Engineer: A tyrosine near the C-terminus of hydroxyisourate hydrolase marks our site, a patch of strands and loops. We start with a helical minibinder.

Target: MSAGLTTHVLDTSQEGPASGVEVTLQRVDRSGETETLTAGTTNDDGRLDEPLLGPDEMESGTYQLVFDVGRYYRDGPGGSSFLETVPVRFVIDEPDEQYHVPLLLSPGGYTTYRGS

Starting binder: GPKYEASPEAIRIIENGLRRAVEYFARERRADPEGAEEYIRRVMRMLRKYLGASPEALRRMEERLLRFAEEAYSQ

Predicted structure:
Amino acid sequence: MSAGLTTHVLDTSQEGPASGVEVTLQRVDRSGETETLTAGTTNDDGRLDEPLLGPDEMESGTYQLVFDVGRYYRDGPGGSSFLETVPVRFVIDEPDEQYHVPLLLSPGGYTTYRGS
Amino acid sequence: GPKYEASPEAIRIIENGLRRAVEYFARERRADPEGAEEYIRRVMRMLRKYLGASPEALRRMEERLLRFAEEAYSQ
């Protein structure tokens, strides 16, 4: 598997991928301040059309994904927006590896994890 | 060999999150046992299609979730 950073958004309440979720990738410095590196919007499969980081862009450091779920929820059939953003802060310390960091939306919460 | 986007550890984490969702329905939304079973079966159908996980692991997860839902609604 080639190195890179990817995500996948699934919505258990809608029985499928969460399409149209804005995802922002940030680098986090030692003071905790963030710098936006890239952003994308999930496609019909709940994925981004391009990796958030390609193999040549992988560097060790602290990163944060920000999922704009509030806009997604408001645009959906429920119209609810209790959650606005879901930040997931994580470390890449082996930049030659694949990092898959998905978001699973559920009633009452969410789950995130590192995939394979 | 079979490499999956969701590892066995990821499967456990996902299952724990789904258990929380079932508990949420039992306590906060007053879903009946049939509603919880329907939710579980719908979610598992979705995970089989989109998650990238072992079919056997997902089958076992579904069995465990259904048993958990029965226990959560028993008084």
């Amino acid at each position: 598997m080639s190195a890179g950073l990817t995500t996948h958004v699934l919505d258990t309440s809608q029985e499928g991928p969460a399409s149209g979720v804005e995802v922002t990738l940030q680098r986090v410095d030692r003071s905790g301040e963030t710098e936006t590196l890239t952003a994308g919007t999930t496609n019909d499969d709940g994925r981004l059309d391009e990796p958030l980081l390609g193999p040549d862009e992988m560097e060790s450091g602290t990163y944060q994904l920000v999922f704009d779920v509030g806009r997604y929820y408001r645009d959906g059939p429920g119209g609810s927006s209790f959650l606005e953003t879901v930040p997931v802060r994580f470390v890449i310390d082996e930049p030659d590896e694949q990092y898959h960091v998905p978001l699973l939306l559920s009633p009452g919460g969410y789950t995130t994890y590192r995939g394979s | 060999g079979p490499k999956y986007e969701a590892s066995p550890e990821a499967i456990r984490i996902i299952e724990n999150g789904l258990r929380r969702a079932v508990e949420y329905f039992a306590r906060e939304r007053r879903a009946d046992p049939e509603g919880a079973e329907e939710y579980i079966r719908r979610v598992m159908r979705m995970l089989r299609k989109y998650l990238g996980a072992s079919p056997e692991a997902l089958r076992r997860m579904e069995e465990r979730l259904l048993r958990f839902a029965e226990e959560a609604y028993s008084q």

Analyst: That tyrosine, target Y113, meets binder helix 1, while helix 2 lies along target L10 through P17. All structures and effects here come from computation, not experiment.

Engineer: Binder E5, in the opening loop, salt-bridges target R47, touches H100 and makes a backbone hydrogen bond with S116. Is binding preserved, improved or reduced following E5M?

Analyst: Preserved, by prediction. Methionine only grazes target S116, so the salt bridge looks dispensable.

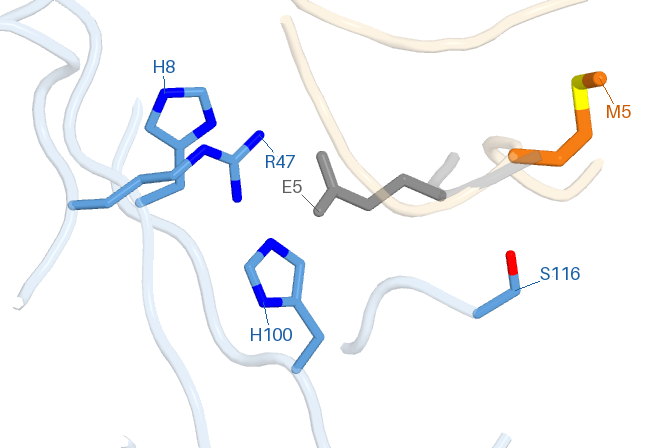
E5M near target R47, H100 and S116, with old side chains gray, new ones orange and target residues blue. Each close-up shows one of several predicted models, with close polar atoms joined by dashes; a bond that most other predictions lack is treated as absent in the text.

Engineer: I13, on helix 1, rests against target Y113. What happens to binding in the I13F variant?

Analyst: It likely stays put. Phenylalanine keeps the contact, suggesting either hydrophobic shape can cover the tyrosine.

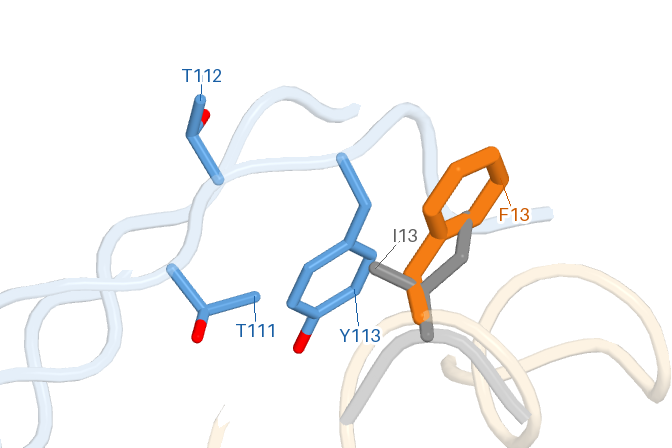
I13F beside target T111, T112 and Y113.

Engineer: Back at E5, the partner of target R47, does E5T improve binding, or is it a liability?

Analyst: Neither; it's predicted neutral. Threonine retains only the hydrogen bond with target S116, which uses backbone atoms.

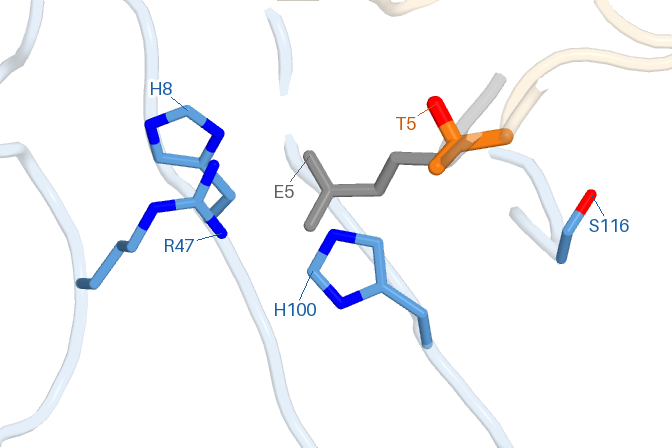
E5T near target R47, H100 and S116.

Engineer: A10, on helix 1, also touches target Y113. Rate A10E as positive, negative or null for affinity.

Analyst: Null, most likely. Glutamate keeps that contact and hydrogen-bonds to target Y113 and S116, but binder E5 loses its salt bridge. The cost of shedding water may offset the new bonds.

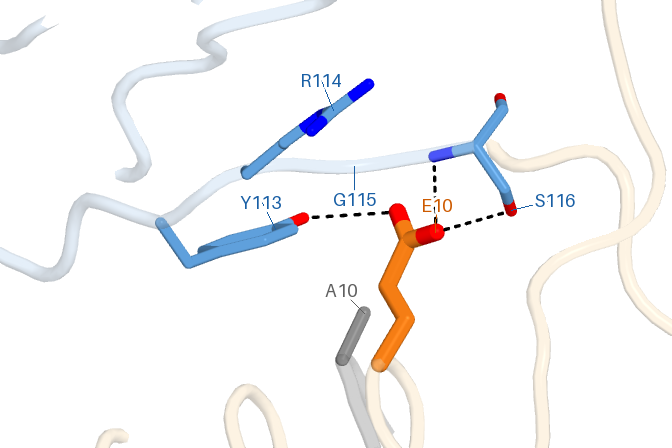
A10E beside target Y113 through S116.

Engineer: Loop residue Y4 brushes target S116, I13 meets Y113, and R42 on helix 2 salt-bridges E15. Predict the consequence of Y4F, I13H and R42K for engagement.

Analyst: Probably weaker engagement. F4 reaches target Q98 and H100, and K42 keeps the bridge, but H13 leaves Y113. Polar histidine may cover that ring poorly, though the mutations aren't separated.

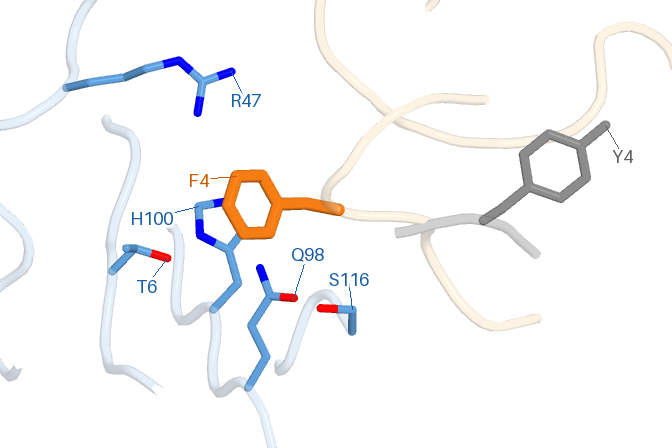
Y4F near target Q98, H100 and S116, with the old binder laid onto the new pose.

Engineer: Y24 on helix 1 covers target P107 and G108. On helix 2, Y39 touches P107 and hydrogen-bonds to T12, while Y50 contacts L10, G16 and P17. How does binding fare following Y24I, Y39G and Y50S?

Analyst: Greatly reduced, by prediction, with no reliable placement of the binder. Removing these rings together probably strips too much packing surface, and glycine may loosen the helix.

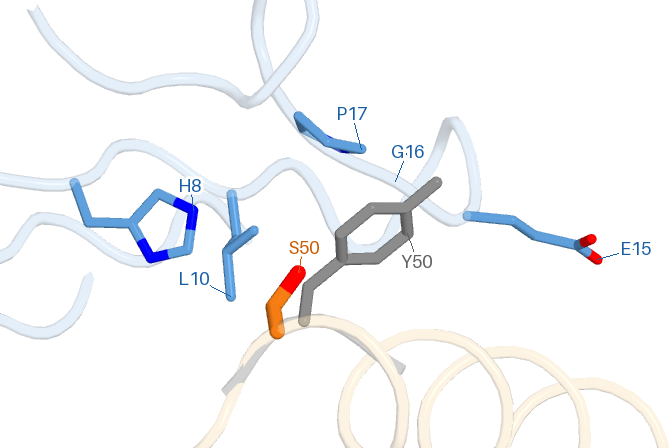
Y50S near target L10, G16 and P17, with the variant laid onto the earlier pose.

Engineer: Y39 spans target T12 and P107. What happens to binding with Y39E alone?

Analyst: It likely stays put. Glutamate makes no lasting contact, but binder R42 trades target E15 for backbone hydrogen bonds to T12 and Q14, perhaps compensating.

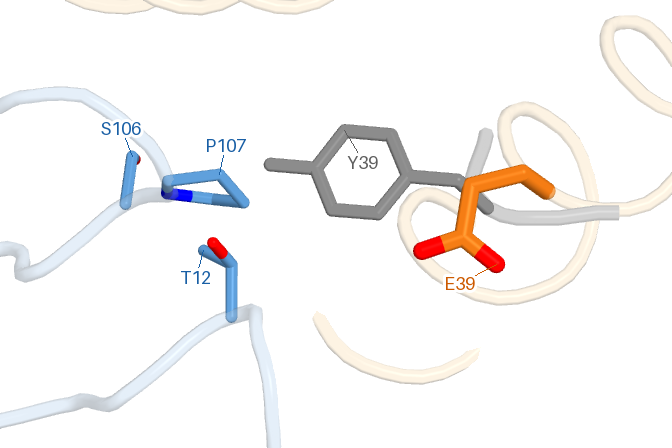
Y39E near target T12, S106 and P107.

Engineer: F25, on helix 1, leans against target P107. Does F25L help, or is it a liability?

Analyst: It improves predicted binding greatly and becomes the running best. Leucine touches the same proline, so the contacts don't explain the gain. A smaller hydrophobic side chain may seat the helix better.

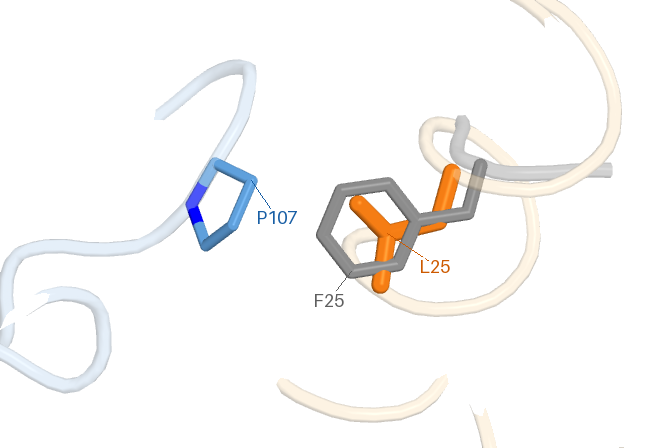
F25L beside target P107.

Engineer: With L25 carried forward, rate A10G for affinity, given that the alanine touches target Y113.

Analyst: Negative, most likely. Glycine scarcely reaches the tyrosine. Alanine and glutamate both offer side-chain carbon to pack there, and both favor a helix more than glycine does.

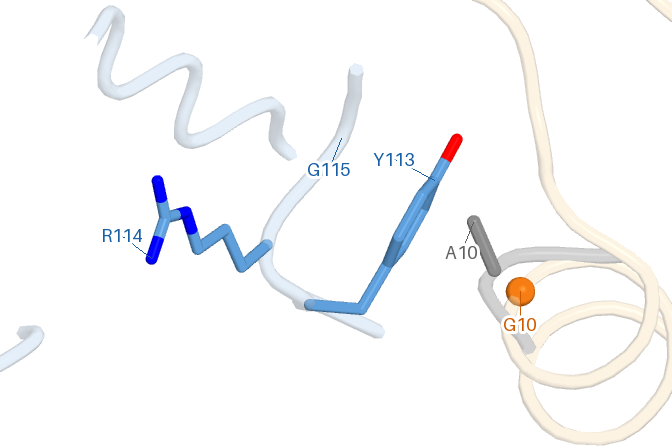
A10G beside target Y113, R114 and G115.

Engineer: Y24 lies over target P107 and G108. Predict the consequence of Y24M.

Analyst: Probably much weaker engagement. Methionine keeps target G108 but loses P107. Aromatic faces stack well against proline, and a flexible chain seems a poor substitute.

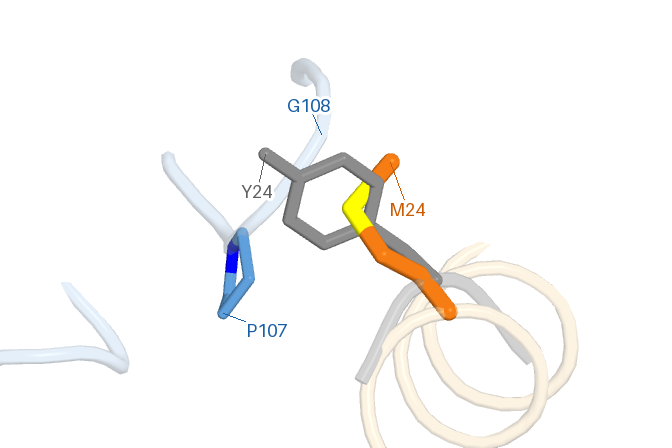
Y24M beside target P107 and G108.

Engineer: On helix 1, G17 skims target T111, and A21 skims S106 and P107. R45, on helix 2, salt-bridges E15. Is binding preserved, improved or reduced following G17A, A21L and R45K?

Analyst: Sharply reduced, by prediction. A17 meets target T111 and L21 meets P107, while K45 loses the bridge. Binder Y24 and L25 both leave the proline, so the added bulk may wedge the helix away.

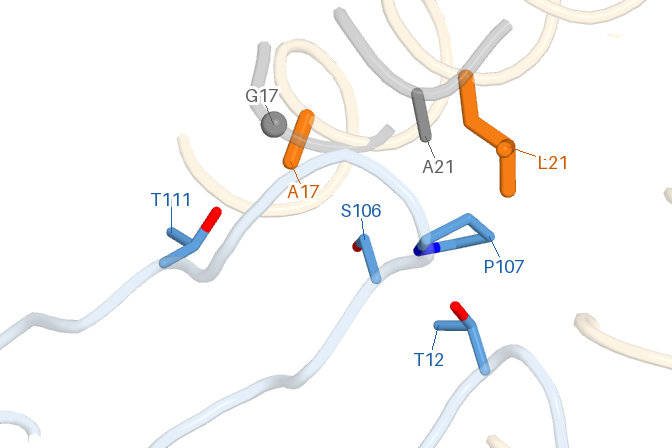
A21L and G17A near target S106, P107 and T111.

Engineer: Y50 contacts target L10, G16 and P17. What happens to binding in the Y50W variant?

Analyst: It likely stays put. Tryptophan keeps target L10 and P17 and exchanges G16 for D45. Either ring appears to cover this hydrophobic patch.

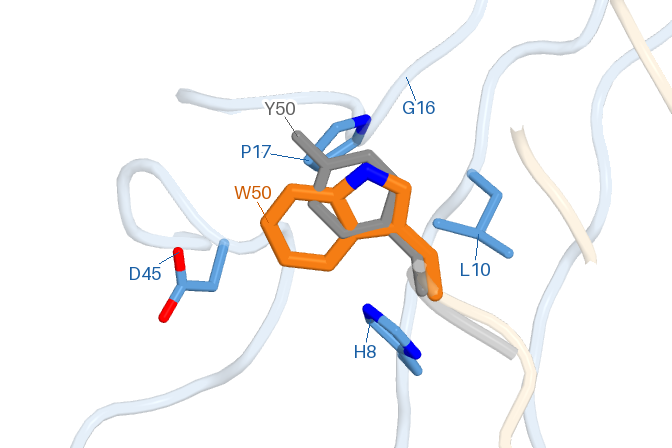
Y50W among target L10, G16, P17 and D45.

Engineer: Y4 brushes target S116, I13 meets Y113, and A21 skims S106 and P107. Are Y4N, I13T and A21I a benefit or a liability?

Analyst: A large predicted liability. N4 hydrogen-bonds to target H8, H100 and Y113, and I21 touches S106. But T13 leaves Y113 and binder Y24 leaves P107. The new polar contacts apparently can't repay that lost packing.

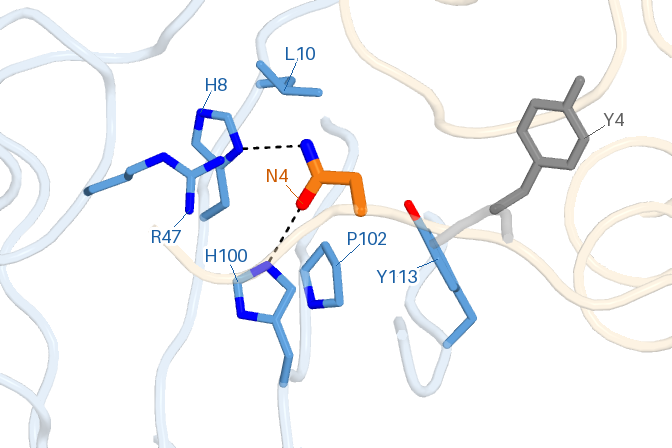
Y4N near target H8, H100 and Y113, with the old binder laid onto the new pose.

Engineer: Y4 and A21 have those same light contacts, and R42 rests against target E15. Rate Y4T, A21H and R42Y together for affinity.

Analyst: Strongly negative, most likely. The binder finds no dependable position, leaving no contacts to interpret. Crowding at 21 is a recurring suspect, though never isolated.

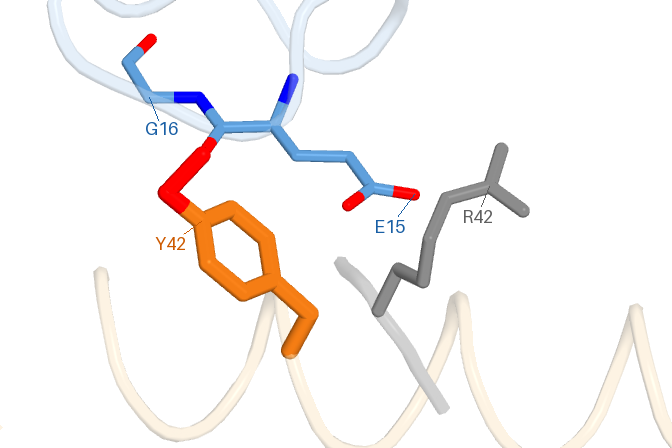
R42Y beside target E15 and G16.

Engineer: Y4 brushes target S116, Y39 spans T12 and P107, and L47 on helix 2 grazes L10. Predict the consequence of Y4Q, Y39S and L47I.

Analyst: Probably weaker engagement. Q4 just reaches target M1, S39 and I47 make no stable contact, and binder E5 loses its partners. Since Y39E was tolerated, losing that ring may not be the whole cause.

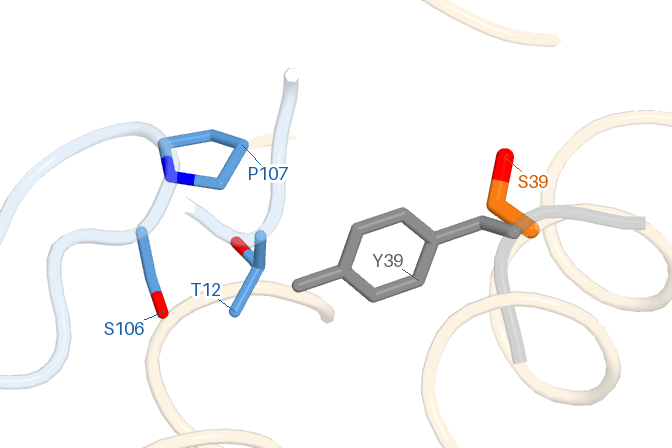
Y39S near target T12, S106 and P107.

Engineer: E5 engages target R47, H100 and S116, I14 on helix 1 touches Y113, and R45 bridges to E15. How does binding fare following E5R, I14V and R45K?

Analyst: Improved, by prediction, and the running best takes all three. R5 rests on target S116, V14 keeps Y113, and binder Y50 gains H8. K45 has no steady partner, so both salt bridges look expendable. No single mutation can take the credit.

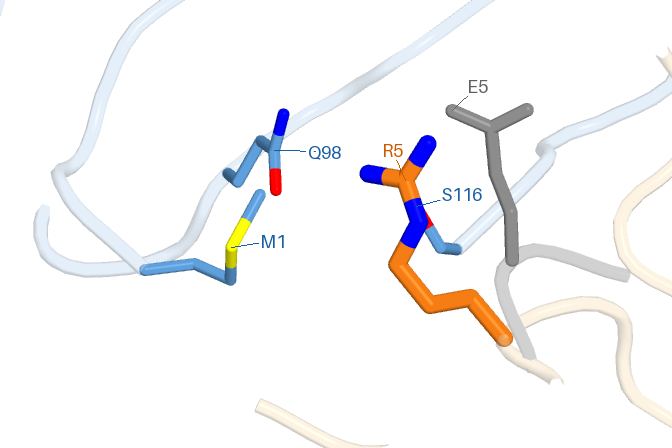
E5R near target M1, Q98 and S116, with the old binder laid onto the new pose.

Engineer: Y24 covers target P107 and G108, while K49 on helix 2 and E63 on helix 3 have no regular target contact. What happens to binding with Y24F, K49R and E63D?

Analyst: It likely stays put. F24 keeps both contacts, probably because the ring survives, and R49 and D63 remain unengaged. Binder R42 forms a bridge to target E15 without evident benefit.

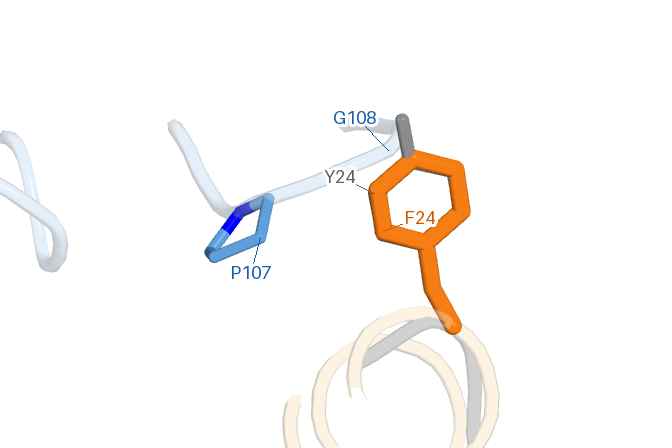
Y24F, from the combined variant, beside target P107 and G108.

Engineer: Does Y24F alone, over that same proline and glycine, improve binding, or is it a liability?

Analyst: Neither; it's predicted neutral. Both contacts persist. Set against the methionine result, this suggests the ring matters and the hydroxyl doesn't.

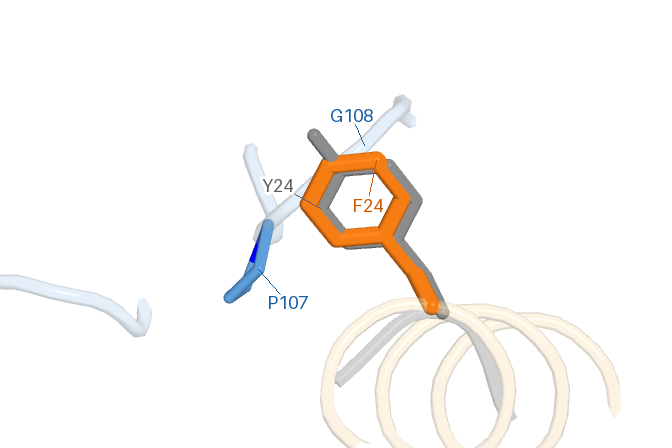
Y24F beside target P107 and G108.

Engineer: Which design is best overall?

Analyst: The one carrying F25L, E5R, I14V and R45K. Its interface is modelled confidently, and its predicted binding is far better than the start's.

Final binder: GPKYRASPEAIRIVENGLRRAVEYLARERRADPEGAEEYIRRVMKMLRKYLGASPEALRRMEERLLRFAEEAYSQ

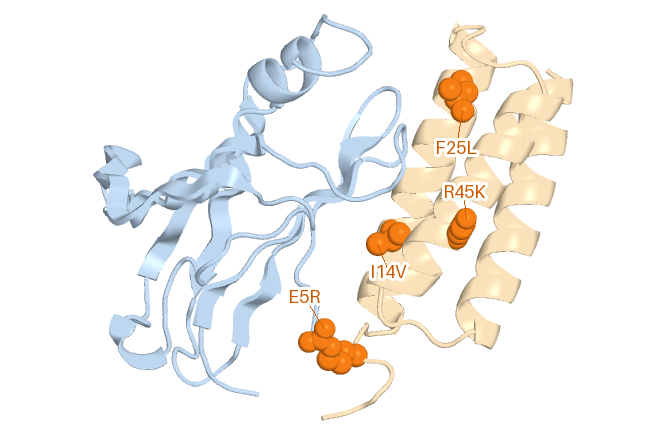
The final complex, target pale blue and binder pale orange, with side chains that differ from the start as orange spheres.

Engineer: So what does this target want from a binder?

Analyst: The predictions favor close hydrophobic packing. At target P107 and G108, they favor an aromatic ring at binder 24 and leucine over phenylalanine at 25. Around target Y113, they favor more than glycine at binder 10 and hydrophobic side chains at 13 and 14. Binder V43, M46 and an aromatic at 50 cover target L10 through P17, with Y39 contributing contacts but looking replaceable.

Salt bridges and extra hydrogen bonds bring little predicted benefit. The models argue against methionine at binder 24 and glycine at 10 and, more tentatively because they appear only in combinations, against polar residues at 13, bulk at 21 and removing the interface tyrosines together.